Researcher: The target is a NUDIX hydrolase from Actinomycetes, possibly a single domain of it, and the binder is a nanobody.

Target: MVRRADGRVLCIRRRDDGTWQIPGGVLEAGEHIPAGLRREVLEETGLAVEPVRLTGVYLNVVRNVVALVFACRLASDAGEASTQTEESAEISWLTLDEIRQRSVPAFAIRVLDACADNAETAIRSHDGLNLIAAGLEGSIADAS

Starting nanobody: EVQLVESGGGLVQAGGSLRLSCVASGISVETAVLAWYRQPPGNERDWVATIAGDKLFYADSVKGRFTVSRDNAKNTLYLQMNSLEPEDTATYYCWDKFNDIWGQGTLVTVSS

Computed backbone of the complex, before any changes:
Amino acid sequence: MVRRADGRVLCIRRRDDGTWQIPGGVLEAGEHIPAGLRREVLEETGLAVEPVRLTGVYLNVVRNVVALVFACRLASDAGEASTQTEESAEISWLTLDEIRQRSVPAFAIRVLDACADNAETAIRSHDGLNLIAAGLEGSIADAS
Amino acid sequence: EVQLVESGGGLVQAGGSLRLSCVASGISVETAVLAWYRQPPGNERDWVATIAGDKLFYADSVKGRFTVSRDNAKNTLYLQMNSLEPEDTATYYCWDKFNDIWGQGTLVTVSS
Repeated sequence: MVRRADGRVLCIRRRDDGTWQIPGGVLEAGEHIPAGLRREVLEETGLAVEPVRLTGVYLNVVRNVVALVFACRLASDAGEASTQTEESAEISWLTLDEIRQRSVPAFAIRVLDACADNAETAIRSHDGLNLIAAGLEGSIADAS
Repeated sequence: EVQLVESGGGLVQAGGSLRLSCVASGISVETAVLAWYRQPPGNERDWVATIAGDKLFYADSVKGRFTVSRDNAKNTLYLQMNSLEPEDTATYYCWDKFNDIWGQGTLVTVSS
């Protein structure tokens, strides 16, 4: 998650379903987490970033995938964002309200957690669409 | 096994309306992320619309003319197409994002 001083967040619109989300992707074999993050954000947006803080951990219980979300800053030599890429139909800086409206709940919460005042790392589960409340597996994290 | 079956395609005059159906089995339309795509003759498949929970997303080319809905009791996704134009001529597909399953498609032809 990359946030500007005006509070807007770097987002991409997916070509496959038209929904908005923060940039990211799958870590490659042998790749360190910060390097994979920098690579994915650069590939998807054309921007160089540096990870600052782990803000949340999200389990998709249907796909059995764990996502790590970091708050990032732009690198001092970051260029301009691309207008689109192979995976991204559009790249833009969205307000939090736009993100709530244009993202599925399971992905919108990642931004809200990263922007929360308490600075605690969120731990959540979801089904790819909706959050699963502190579920049967007993996750206690509450970012609200 | 996940299956999607489209129906409701046909020939329609420009300015007309048509409703497509996508009957799902092996998943619930209520909890899935489902999309409509279309493939114009001789072209690539293009994203048309998505339903994800209570949220609806539309390609700019169809906003205001097309509406997605679902019937949970029938496990069916619908695409209501209004104000049809010849450019809307395509084979229309239903897609389940999470399973990456496509239907067989239903042909829509819009005559001028």

What is the site like?

Modeller: It is largely loops: the target's acidic D16 and D17, with V62, R63, V104 and D127 to N130 around them. T19 contributes from a strand and R100 to R102 from a helix. All structures and changes in binding here are computed, with nothing measured. Numbering runs sequentially along each chain, not by an antibody scheme.

Researcher: Call the best design so far the baseline. What does A32F+V33F do to the starting nanobody?

Modeller: Both positions are in CDR1, where V33 rests against the target's L129 and A32 only grazes it. The predicted effect is positive, and this mutant becomes the baseline. F33 reaches the target's D17 and V104, while the binder's K97 stops packing against D17. F32 remains marginal, so the larger side chain filling space at 33 is the likelier cause, though neither substitution is tested alone.

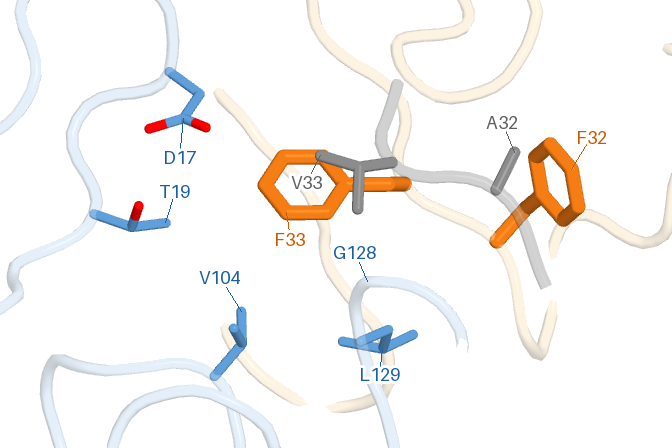
A32F+V33F near target D17, V104 and L129, with old side chains gray, new ones orange and target residues blue. In every panel, a dashed line is a polar contact in that particular model; the text goes by what most predictions agree on, which may be fewer bonds.

Researcher: How about K55L+F57Q, in CDR2?

Modeller: K55 hydrogen-bonds to the backbone of target R100, and F57 lies against G18, T19 and R102. The predicted effect is neutral, so the baseline stays. L55 contacts target T19 and R102 to V104, while Q57 keeps G18 and T19 and hydrogen-bonds to R13. The binder's W47 and Y58 also engage R13, and K97 pairs with target D16. These gains may simply offset the lost ring and R100 bond.

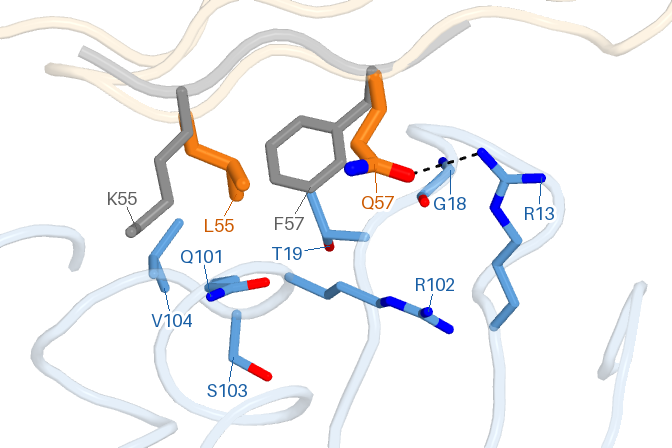
K55L+F57Q with target R13, G18, T19 and R102 to V104.

Researcher: And G53D+F57N?

Modeller: G53, also in CDR2, just brushes target L129, while F57 covers G18, T19 and R102. Here the predicted effect is strongly negative. The mutant has no reliable placement on the target, so there are no contacts to explain it. Adding a carboxylate near an acidic loop could hurt, as could shrinking the ring to a small amide.

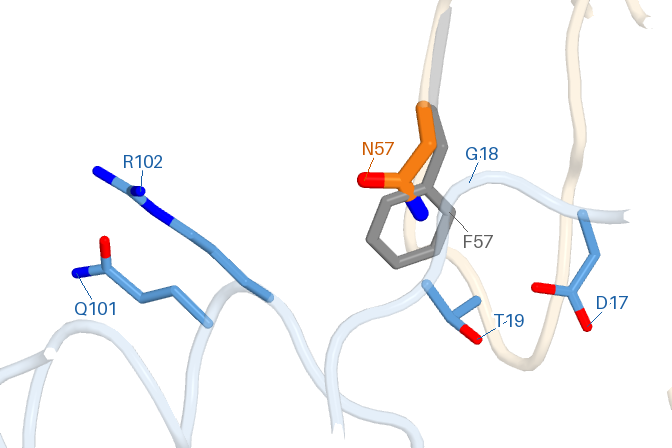
F57N, superimposed on the baseline pose, beside target G18, T19 and R102.

Researcher: What happens with Y58H+F98H?

Modeller: Y58 in CDR2 hardly meets target R13, and F98 in CDR3 leans on G128 and L129. Predicted binding is essentially unchanged, and neither substitution is kept. H58 has no stable partner, while H98 hydrogen-bonds to the backbone of target D127. The binder's F33 and K97 gain contacts, but K55 loses its bond to target R100. It looks like an even trade.

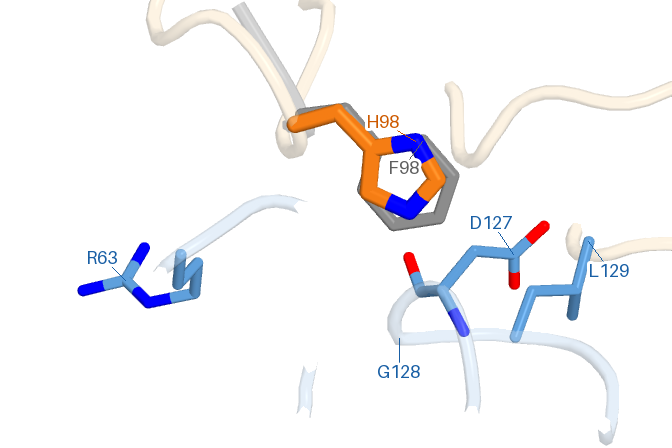
F98H with target R63, D127, G128 and L129.

Researcher: What about F57K+F98Y?

Modeller: This alters the ring on target G18, T19 and R102 together with the ring on G128 and L129. The predicted effect is sharply negative, with no dependable pose. Lysine may be unwelcome beside the target's R102, and tyrosine's hydroxyl may lack a partner, but their contributions cannot be separated.

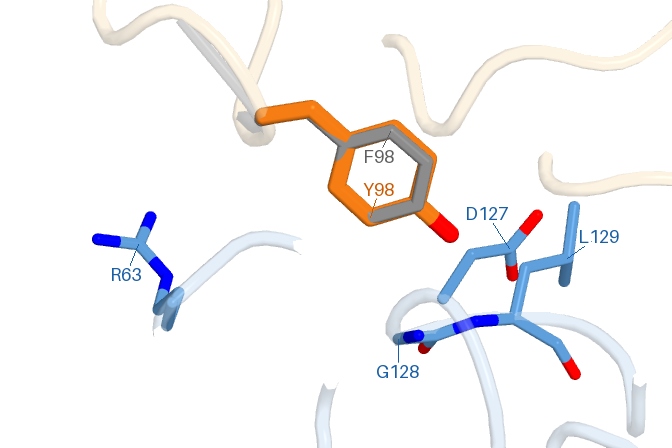
F98Y, overlaid on the baseline pose, near target R63, G128 and L129.

Researcher: How does Y58N+K97P fare?

Modeller: Y58 only skims target R13. K97 in CDR3 forms a salt bridge with target D17 and a backbone hydrogen bond to R63, though it sits near the like-charged R14. A large negative effect is predicted, and the binder's position becomes uncertain. Proline is the natural suspect, since it removes both the charge and the backbone NH while constraining the loop.

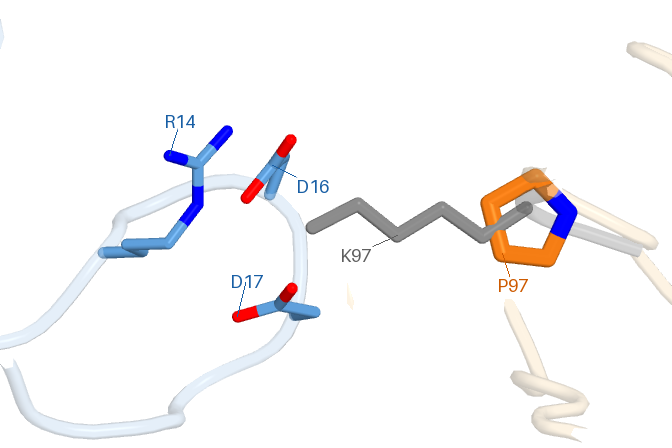
K97P, placed in the baseline pose, with target R14, D16 and D17.

Researcher: And F33S+K97R?

Modeller: F33 sits against target D17 and V104, and K97 pairs with that same aspartate. The predicted effect is heavily negative, without a trustworthy arrangement of the complex. Serine probably leaves empty the space the ring fills. Arginine keeps the charge, but its broader tip may fit poorly near the target's R14.

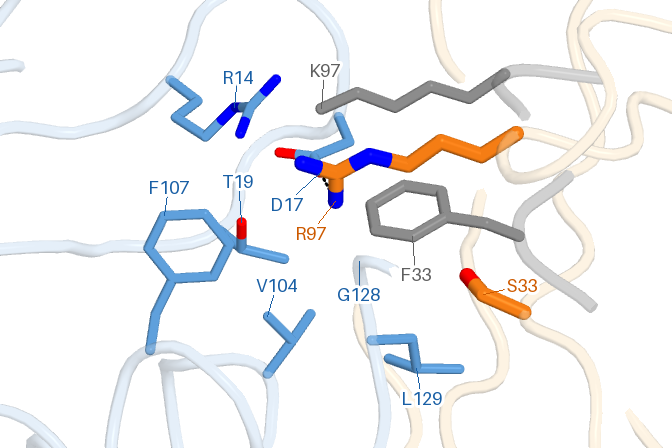
F33S+K97R among target R14, D17, V104 and L129.

Researcher: What does G53Y+F57Y give?

Modeller: G53 is at the fringe of target L129, and F57 rests on G18, T19 and R102. For this pair the predicted effect is strongly negative, and no convincing pose emerges. Replacing glycine with a bulky ring is much more drastic than adding a hydroxyl, so crowding or backbone strain at 53 is a reasonable guess.

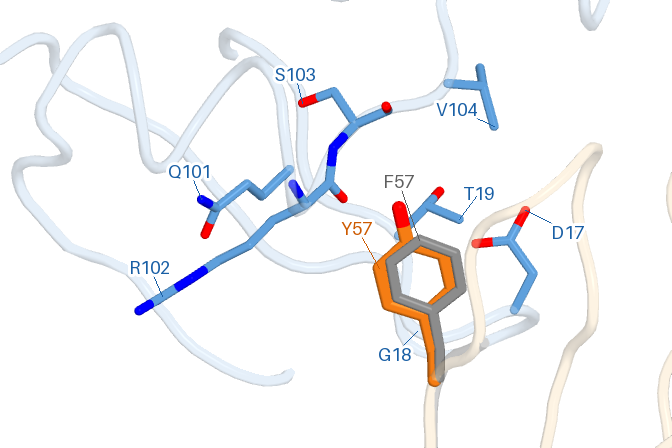
F57Y, mapped onto the baseline pose, next to target G18, T19 and R102.

Researcher: Within CDR3, what about K97H+F98Y?

Modeller: K97 holds target D17 and R63, while F98 contacts G128 and L129. The predicted effect is very negative, leaving the binding geometry unresolved. Histidine is shorter than lysine and mostly uncharged, so it probably cannot sustain the salt bridge. Y98 appears in another poor mutant here, but again not alone.

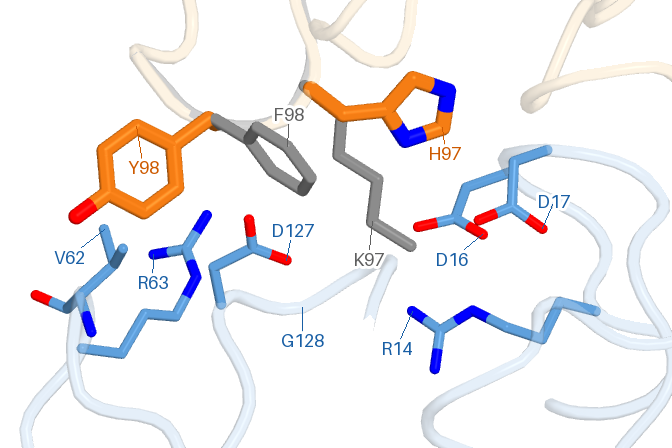
K97H+F98Y, set on the baseline pose, with target D16, D17, R63 and G128.

Researcher: And F33G+F98H?

Modeller: F33 touches target D17 and V104, and F98 touches G128 and L129. The prediction is a large negative effect, with no settled pose. H98 is tolerated alongside Y58H, which points to the loss of the ring at 33, in line with the serine mutant.

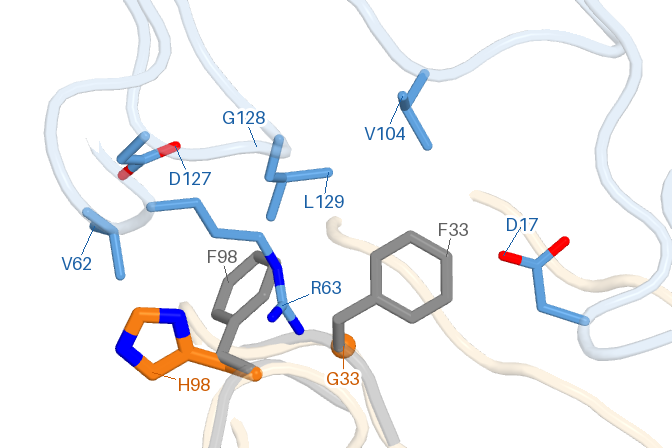
F33G+F98H, superimposed on the baseline pose, near target D17, V104, G128 and L129.

Researcher: What comes of T31A+F57R?

Modeller: T31 in CDR1 makes glancing contact with target L129, while F57 covers G18, T19 and R102. The predicted effect is markedly negative, and the mutant cannot be placed with confidence. Arginine would bring positive charge near the target's R13 and R102, a plausible problem that it shares with lysine at 57.

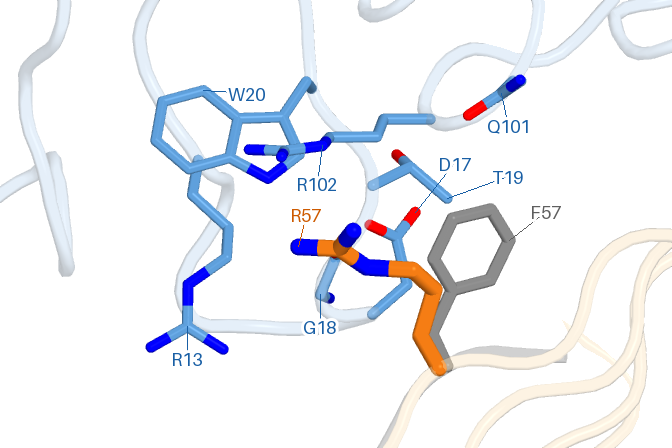
F57R, overlaid on the baseline pose, with target R13, T19 and R102.

Researcher: How about F57Y+F98L?

Modeller: The old rings lie on target G18, T19 and R102, and on G128 and L129, respectively. The predicted effect is positive, and both substitutions join the baseline. Y57 preserves the packing and adds a hydrogen bond to the backbone of R102, while L98 retains G128 and L129. The binder's F33 now also reaches target T19 and L129, and K97 adds a salt bridge to D16. The hydroxyl may anchor CDR2 while the smaller leucine lets the loops settle. This also suggests that G53Y is the problem in G53Y+F57Y.

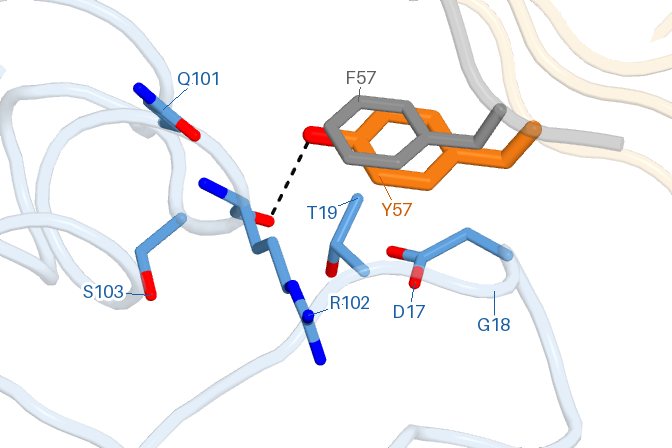
F57Y beside target G18, T19 and R102.

Researcher: From that baseline, what does T31N+L98I do?

Modeller: T31 grazes target L129, and L98 rests against G128 and L129. A positive effect is predicted, so this mutant is the new baseline. N31 only brushes target L129 and N130, whereas I98 packs against V62 and L129 and makes a backbone hydrogen bond to R63. Isoleucine branches closer to the backbone, which may suit that hydrophobic patch, although a contribution from N31 cannot be excluded.

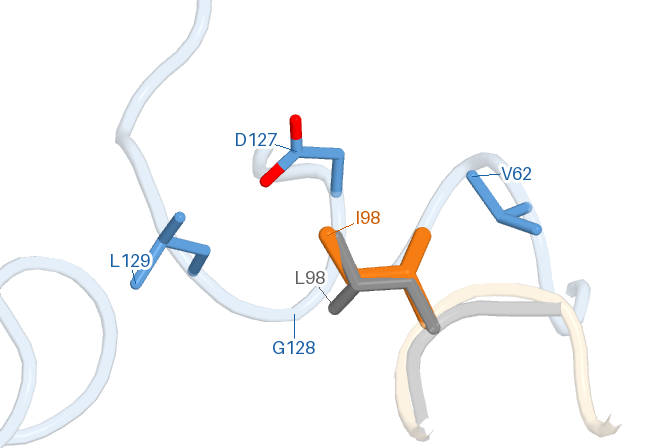
L98I with target V62, G128 and L129.

Researcher: And K55Y+Y58Q?

Modeller: In this baseline K55 lies against target Q101, and Y58 scarcely reaches R13. The predicted effect is strongly negative. Y55 keeps Q101 and hydrogen-bonds to the backbone of target R100, while Q58 has no lasting contact. Elsewhere, the binder's F33 loses target G128, and K97 loses its D16 salt bridge while gaining packing against D17. A local gain may be shifting the central contacts, though these changes only partly explain so large a drop.

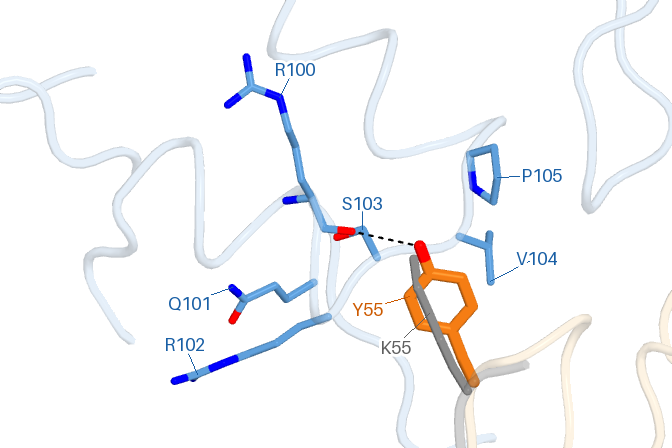
K55Y alongside target R100, Q101 and R102.

Researcher: What about T50N+Y57L?

Modeller: T50 in CDR2 packs against target D17 and hydrogen-bonds to its backbone. Y57 covers target G18, T19 and R102 and bonds to the R102 backbone. The effect is predicted to be sharply negative, with no reliable pose. Leucine cannot make tyrosine's hydrogen bond, and asparagine may misplace threonine's, so both anchors could be lost together.

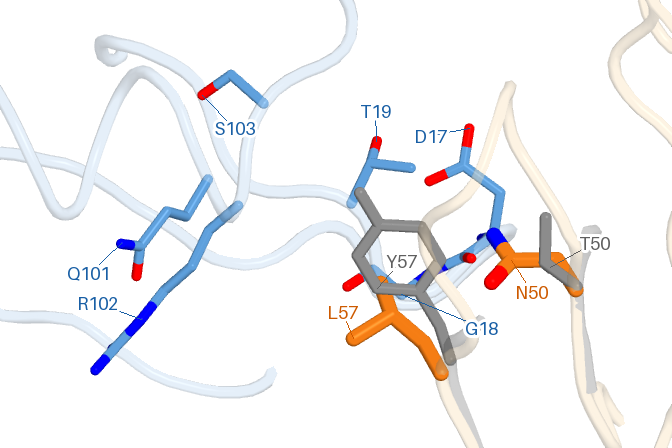
T50N+Y57L, placed in the baseline pose, near target D17, T19 and R102.

Researcher: And K97Q+I98N?

Modeller: K97 forms salt bridges with target D16 and D17, I98 contacts V62 and L129, and both make backbone hydrogen bonds to R63. The predicted effect is very negative, and no credible pose results. Glutamine removes the charge and asparagine puts a polar group against hydrophobic side chains, so either could be responsible.

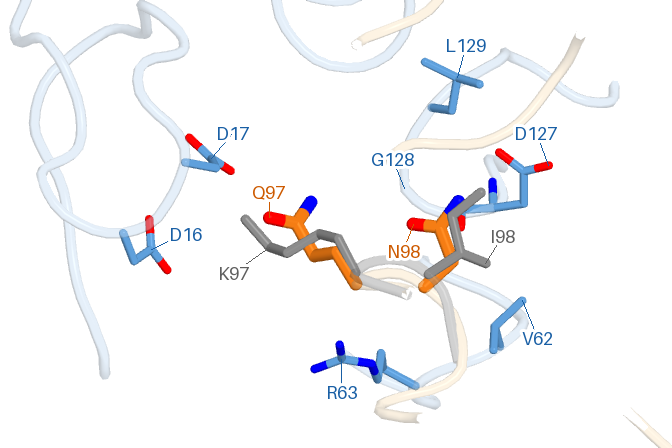
K97Q+I98N, mapped onto the baseline pose, with target D16, D17, V62, R63 and L129.

Researcher: Which design is best overall?

Modeller: The one carrying T31N+A32F+V33F+F57Y+F98I. Its predicted binding is far better than the starting nanobody's, with moderate confidence in the modelled interface.

Its sequence: EVQLVESGGGLVQAGGSLRLSCVASGISVENFFLAWYRQPPGNERDWVATIAGDKLYYADSVKGRFTVSRDNAKNTLYLQMNSLEPEDTATYYCWDKINDIWGQGTLVTVSS

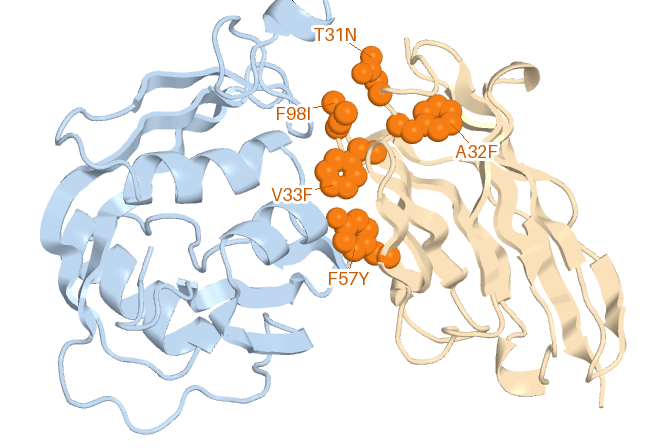
The whole final complex, with the target pale blue, the binder pale orange and side chains that differ from the start as orange spheres.

Researcher: What does this target want from a binder?

Modeller: The predictions favor surrounding the target's D16 and D17. Lysine at binder position 97 supplies the countercharge, T50 and framework Y37 hydrogen-bond to the loop's backbone, and framework W47 packs against it, though those framework residues are never varied. Around that center, they favor phenylalanine at 33 spanning target D17, V104 and L129, tyrosine at 57 reaching the R102 backbone, and a branched hydrophobic residue at 98, preferably isoleucine, against V62 and L129. Binder positions 31 and 32 look peripheral.

They disfavor mutants that shrink 33, replace K97, put bulk or negative charge at 53, or put positive charge, asparagine or leucine at 57. Extra contacts at 55 bring no net predicted gain. Because the substitutions all come in pairs, each preference is an inference, but together they favor adding packing and backbone hydrogen bonds while preserving the contacts with the acidic loop.